The target is large ribosomal subunit protein uL22c.

Target sequence: MLKKKKTEVYASGQHISISDDKARRIIDQIRGRSYEETLIILELMSYRACYPILKLVYSAASNARCILGSDKANLVISKAEVNKGTTRKKFQTRARGRSSAIKKATCHITIVVKDISLDEYEDMYPVK

Starting minibinder: PSPEELMKIVMAAFPELEKMRKAIVEARAGDPEKRREALEEFKEFRREVLRELRKEVREVLASQ

All structures and binding effects described here are computed; none is measured.

## Mutant 1: L6M, R54H

Given L6M and R54H, the mutant is expected to surpass the starting design in binding the target. On binder helix 1, M6 rests against target L44, as the leucine does. On helix 2, H54 keeps the arginine's contacts with target L39 and I40, but trades a salt bridge to target E43 for a hydrogen bond and close packing. Binder L50 loses touch with target I40. A compact polar ring may suit this partly greasy, partly acidic spot, though either swap could supply the gain. Both carry forward into the running best.

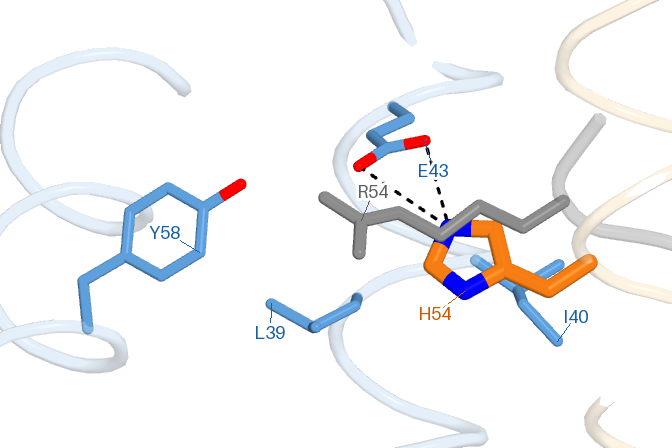
R54H beside target L39, I40 and E43, with the old side chain gray, the new one orange and target residues blue. In every panel, a dashed line is a polar contact in that particular model; only those that persist from model to model count as bonds in the text.

## Mutant 2: R46I, L50D

Carrying R46I and L50D, the binder is probably much weaker than the running best. It has no reliable placement on the target. In the running best, R46 on helix 2 hydrogen-bonds to target S34 and forms a salt bridge with target E37, while binder L50 lies against target E36 and E37. Isoleucine can make neither polar bond, and aspartate brings negative charge toward two glutamates, so either could hurt. Neither is kept.

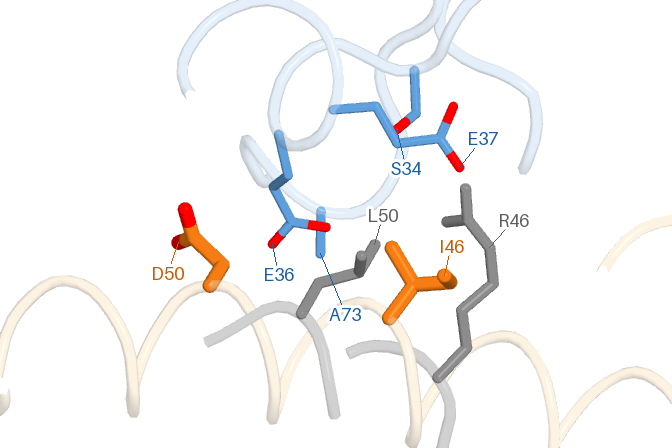
L50D and R46I laid onto the earlier pose, near target S34, E36 and E37.

## Mutant 3: R58P

R58P likely disfavors complex formation by a wide margin. Binder R58, late in helix 2, pairs its charge with target E43; the mutant yields no trustworthy bound structure. Proline removes that charge and tends to break helices, and the two effects cannot be separated here. R58 stays.

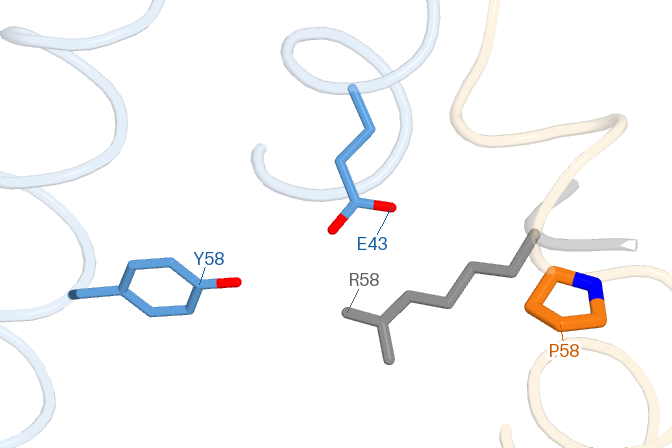
R58P overlaid on the earlier pose, with target E43 and Y58.

## Mutant 4: M6V, V57L

With M6V and V57L, the modelled complex appears far less stable than that of the running best. Binder M6 and V57 reach target L44 from different helices, and after the swaps the docking is uncertain. Valine is shorter than methionine and less comfortable in a helix, while leucine adds bulk at 57. A gap on one side of target L44 or crowding on the other could explain the loss. Both swaps are dropped.

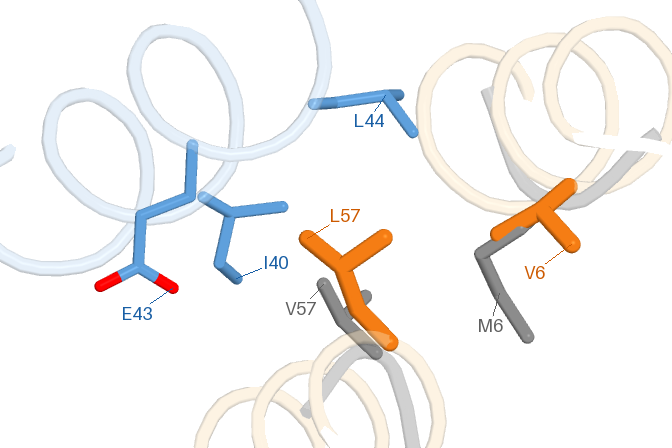
V57L and M6V near target I40, E43 and L44.

## Mutant 5: M6F, F14K

Given M6F and F14K, the mutant is expected to fall far short of the running best in binding. No dependable binding arrangement emerges. Binder F14, on helix 1, ordinarily covers target E37, I40 and I41. Lysine might complement the glutamate, but offers the isoleucines no broad nonpolar face. A rigid ring at binder position 6 may also fit target L44 less well than flexible methionine. The running best stands.

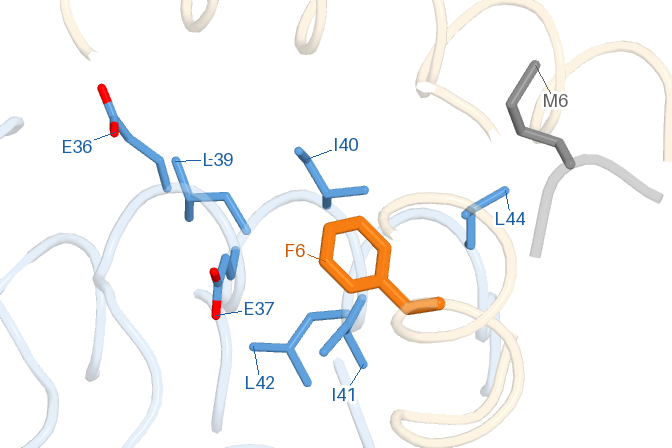
M6F superimposed on the earlier pose, with target residues including I40, I41 and L44.

## Mutant 6: R46A, R58H

Carrying R46A and R58H, the design is probably a far weaker binder than the running best. Its position on the target is unresolved. Alanine cannot reproduce the bonds from binder R46 to target S34 and E37, and histidine, shorter and mostly neutral, is an unlikely stand-in for the salt bridge from binder R58 to target E43. Helix 2 thus gives up two charged anchors at once, and their shares of the loss are unknown. Both arginines remain.

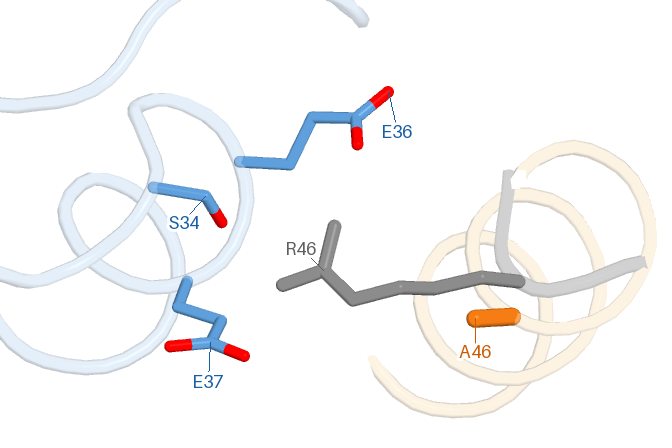
R46A laid onto the earlier pose, beside target S34, E36 and E37.

## Mutant 7: E18D, R47H

Together, E18D and R47H likely favor complex formation. On binder helix 2, R47 forms a salt bridge with target D71 and touches target A73; H47 instead hydrogen-bonds to target E36. Binder M7 also gains contact with target M45. Position 18, on binder helix 1, has no consistent target partner with either acid. The contacts point to the histidine, which may help by engaging the target helix that the binder already grips, but the swaps are not tested apart. Both enter the running best.

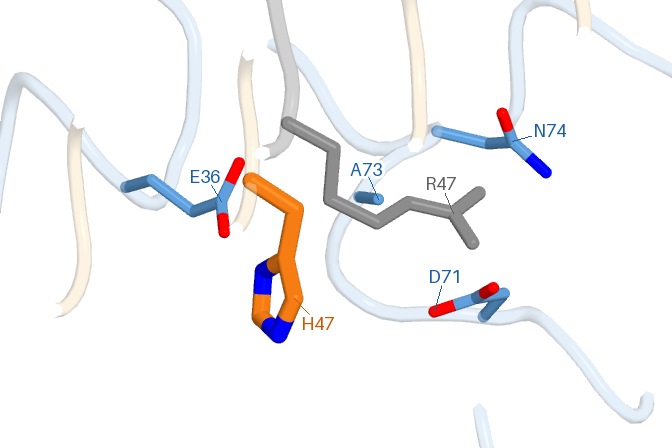
R47H with target E36, D71, A73 and N74.

## Mutant 8: V57A

With V57A, the predicted complex appears more stable than that of the running best. The smaller side chain on helix 2 still touches target L44. Binder L61 now reaches that leucine too, and binder M7 adds contact with target I41. Trimming the branched valine may let both helices settle closer, and alanine is also a better helix former. This single swap earns the credit and carries forward.

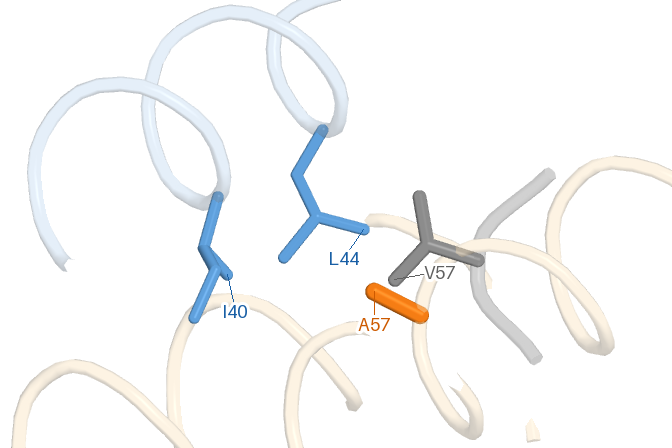
V57A beside target I40 and L44.

## Mutant 9: S2T, E56Q

Given S2T and E56Q, the mutant is expected to roughly equal the running best in binding. Binder position 2 sits in the N-terminal loop and position 56 in helix 2, and neither holds a lasting target contact before or after. Mild changes away from the interface plausibly matter little. Neither is adopted.

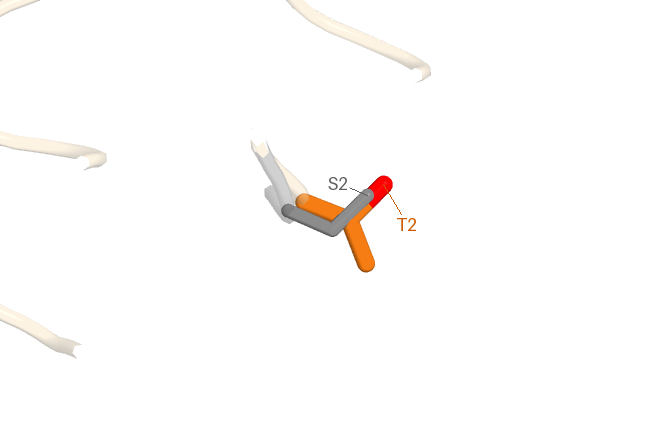
S2T, with no target residue near enough to draw.

## Mutant 10: R21A, L39D

Carrying R21A and L39D, the binder probably holds the target much more weakly than the running best does. Its bound geometry is unclear. In the running best, R21 on helix 1 hydrogen-bonds to the backbone of target Y121, E122 and M124, and lies along Y121 and M124. Alanine has neither the reach nor the side-chain donors for this. Binder L39, on helix 2, touches target E122, which an aspartate could repel. Either may account for the loss, and both are discarded.

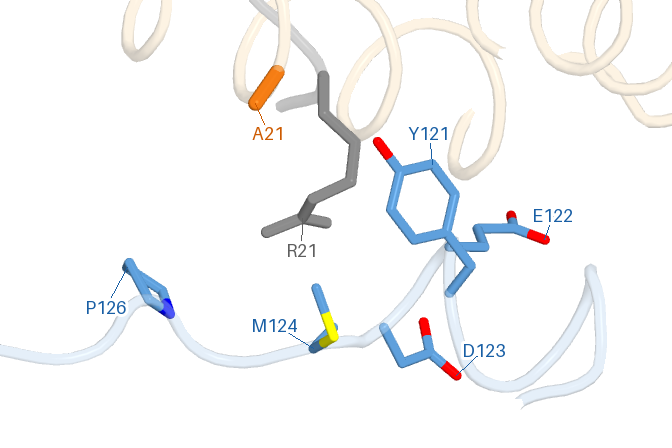
R21A overlaid on the earlier pose, near target Y121, E122 and M124.

## Mutant 11: M11F, F14K

M11F with F14K likely disfavors complex formation strongly. On helix 1, binder M11 meets target R33 and I41, next to where binder F14 covers target E37, I40 and I41. The mutant cannot be placed with confidence. F14K again accompanies a large drop, suggesting that this patch needs nonpolar cover, although the bulkier F11 could also interfere. Neither swap is retained.

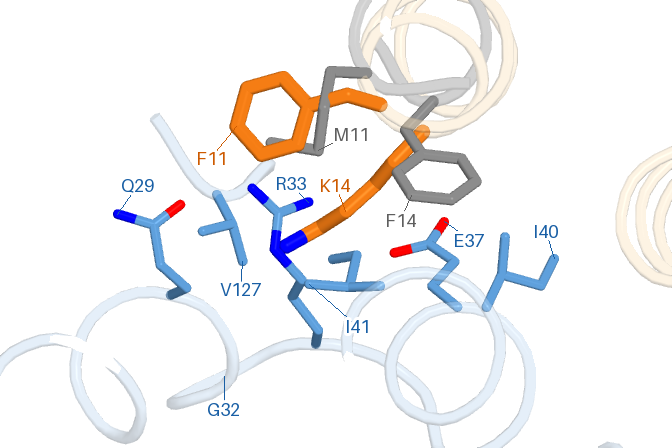
F14K and M11F laid onto the earlier pose, with target R33, E37, I40 and I41.

## Mutant 12: R35Y, L53M

With R35Y and L53M, the computed complex appears much less stable than that of the running best. Both swaps fall in helix 2, and they leave no credible docked structure. Binder R35 rests against target E122 and forms a salt bridge with it, which neutral tyrosine cannot do. Binder L53 only grazes target I40. The lost charge pair is the readier explanation, but methionine could disturb the binder's own packing. The running best is unchanged.

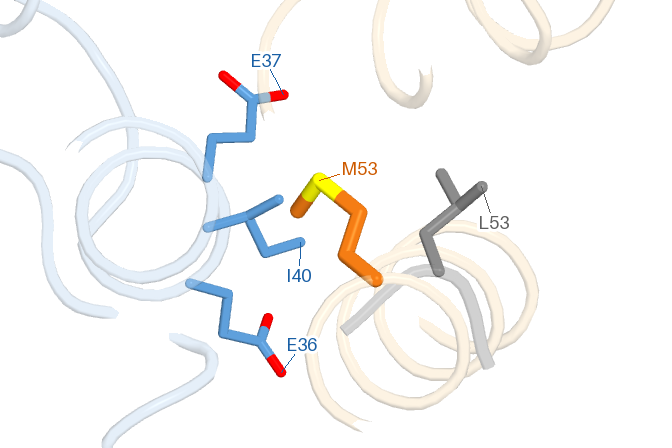
L53M superimposed on the earlier pose, near target E36, E37 and I40.

## Mutant 13: A57G, L61K

Given A57G and L61K, the mutant is expected to bind far less well than the running best. Near the end of helix 2, binder A57 and L61 both meet target L44, and L61 also touches target E43. The new contacts cannot be read reliably. Glycine removes the remaining methyl group and may loosen the helix, while lysine puts a charge beside the target leucine, even if it could reach the glutamate. Both swaps are set aside.

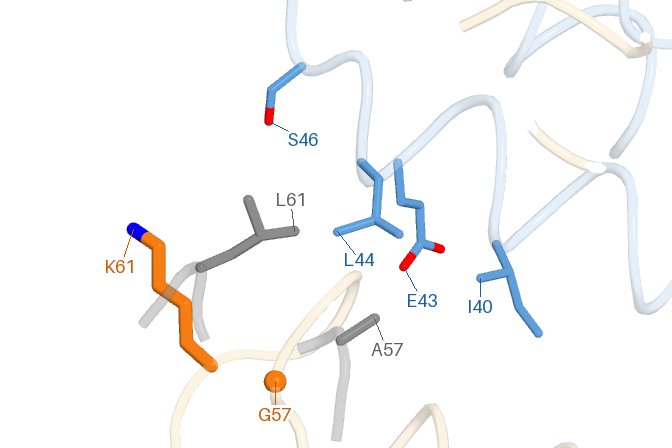
L61K and A57G overlaid on the earlier pose, with target I40, E43 and L44.

## Mutant 14: D18M, R46S

Carrying D18M and R46S, the design is probably a much weaker binder than the running best. It also docks differently. Binder D18 touches target P126 in the running best, whereas M18 lies against target E37 and I40. Binder S46 lacks the arginine's bonds to target S34 and E37 and merely brushes target L44. Losing a polar anchor, adding a greasy side chain, or both may drive the rearrangement. Neither swap carries forward.

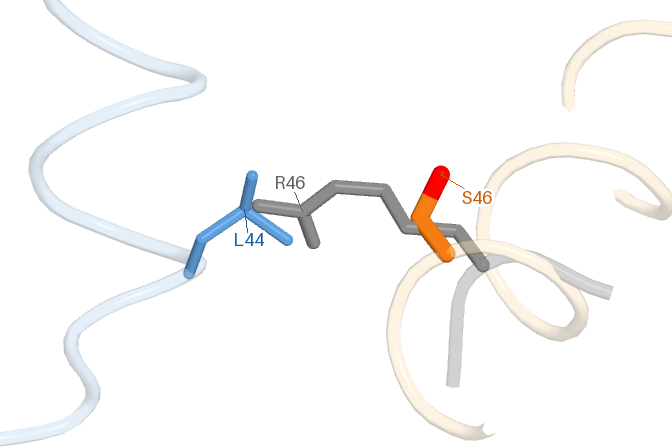
R46S near target L44, with the old binder laid onto the new pose.

## Mutant 15: K43R, R46A

K43R and R46A together likely disfavor complex formation heavily. On helix 2, binder K43 hydrogen-bonds to target N74 and leans on target Y121; R43 touches target I116 instead. Binder A46 has no stable partner, leaving the bonds to target S34 and E37 unreplaced. Binder H47 also exchanges its hydrogen bond to target E36 for contact with target A73, and binder F14 gains target R33. The new packing apparently cannot make up for the lost polar network. K43 and R46 stay.

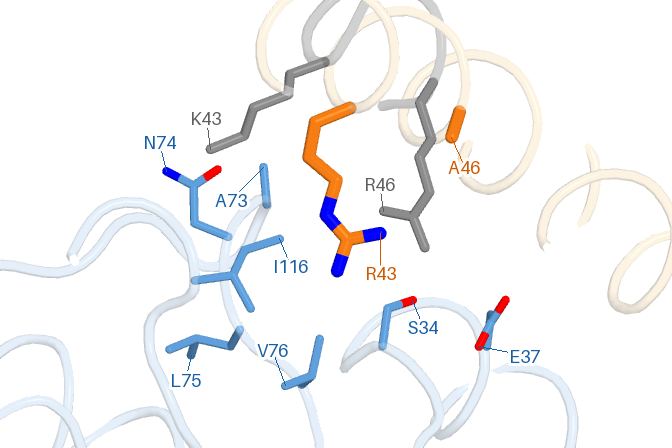
K43R and R46A with target S34, E37, N74 and I116.

## Mutant 16: R21M, R35H

With R21M and R35H, the modelled complex appears far less stable than that of the running best. No well-defined binding mode remains. Both binder arginines hold the target's C-terminal stretch, R21 through the backbone of Y121, E122 and M124, and R35 through the charge of E122. Methionine offers a long side chain without hydrogen-bond donors, and histidine little charge, so packing alone may be insufficient here. Both swaps are dropped.

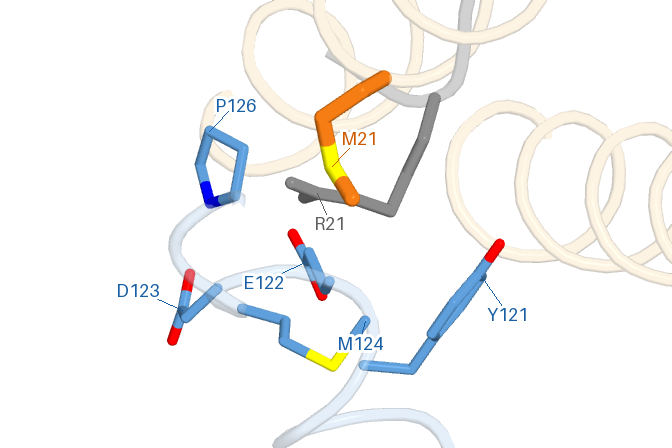
R21M laid onto the earlier pose, beside target Y121, E122 and M124.

## Mutant 17: R21N, R46A

Given R21N and R46A, the mutant is expected to fall well short of the running best in binding. Its placement is again doubtful. Asparagine can donate hydrogen bonds, but may be too short to reach the backbone of target Y121, E122 and M124. Because R46A also removes the link to target S34 and E37, the cost of R21N itself is unknown. Neither is kept.

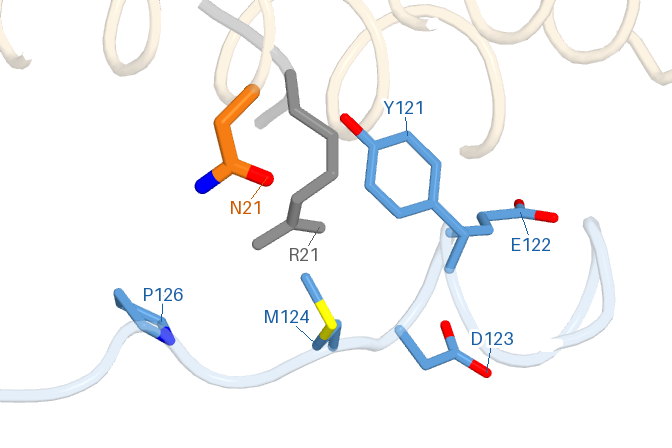
R21N overlaid on the earlier pose, with target Y121, E122 and M124.

## Mutant 18: R46A, H54R

Carrying R46A and H54R, the binder is probably far weaker than the running best. The complex is too uncertain to assign contacts. H54R restores the starting residue where histidine fits against target L39, I40 and E43, and R46A removes the bonds to target S34 and E37. Arginine at 54 is compatible with docking in the starting design, so suspicion falls mainly on R46A, though it is never tested alone. Both swaps are discarded.

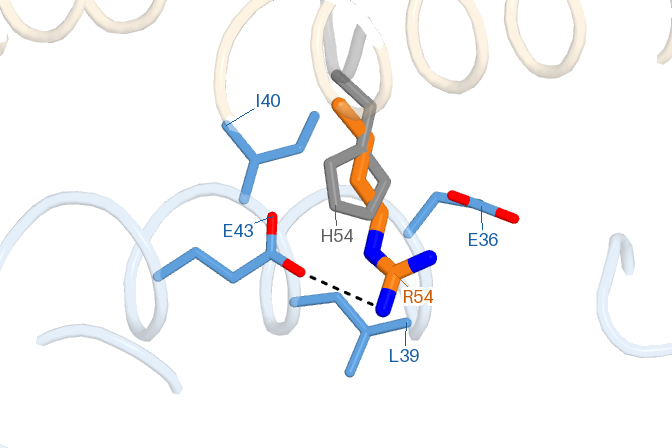
H54R beside target E36, L39, I40 and E43.

## The final design

The overall best is mutant 8, which carries L6M, E18D, R47H, R54H and V57A. It is predicted to bind far better than the start, with a confidently modelled interface.

Final sequence: PSPEEMMKIVMAAFPELDKMRKAIVEARAGDPEKRREALEEFKEFRHEVLRELHKEAREVLASQ

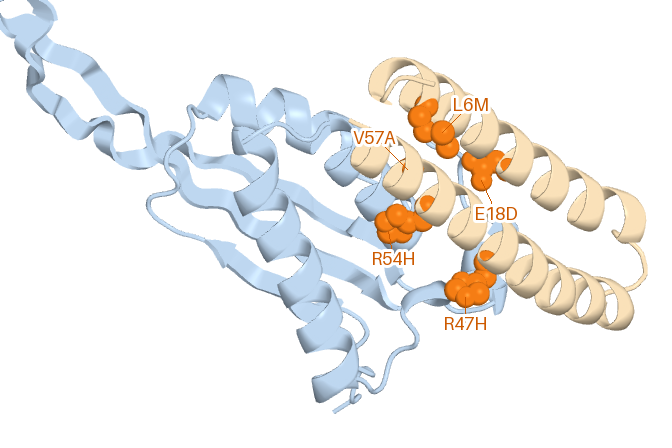
The whole final complex, with the target pale blue, the binder pale orange and side chains that differ from the start as orange spheres.

The predictions favor nonpolar cover over target I40, I41, L44 and M45, supplied by binder M6, M7, V10, M11, F14, A57 and L61. Position 57 does better with alanine than valine, the only gain traced to a single swap. Leucine or glycine there, and lysine at 14 or 61, appear only in pairs that fare much worse.

Around that patch, they favor positive charges and hydrogen-bond donors: binder R46 for target S34 and E37, binder H47 for target E36, binder H54 and R58 for target E43, and binder K43 for target N74. Long arginines at binder positions 21 and 35 hold the backbone and acidic side chain around target E122.

The predictions argue against replacing these arginines, particularly R46, whose removal always accompanies a large loss. They also argue against proline at binder position 58, and against acids at binder positions 39 and 50, which face target glutamates. Most of this evidence comes from paired swaps, so it supports the overall pattern more firmly than any one residue's share.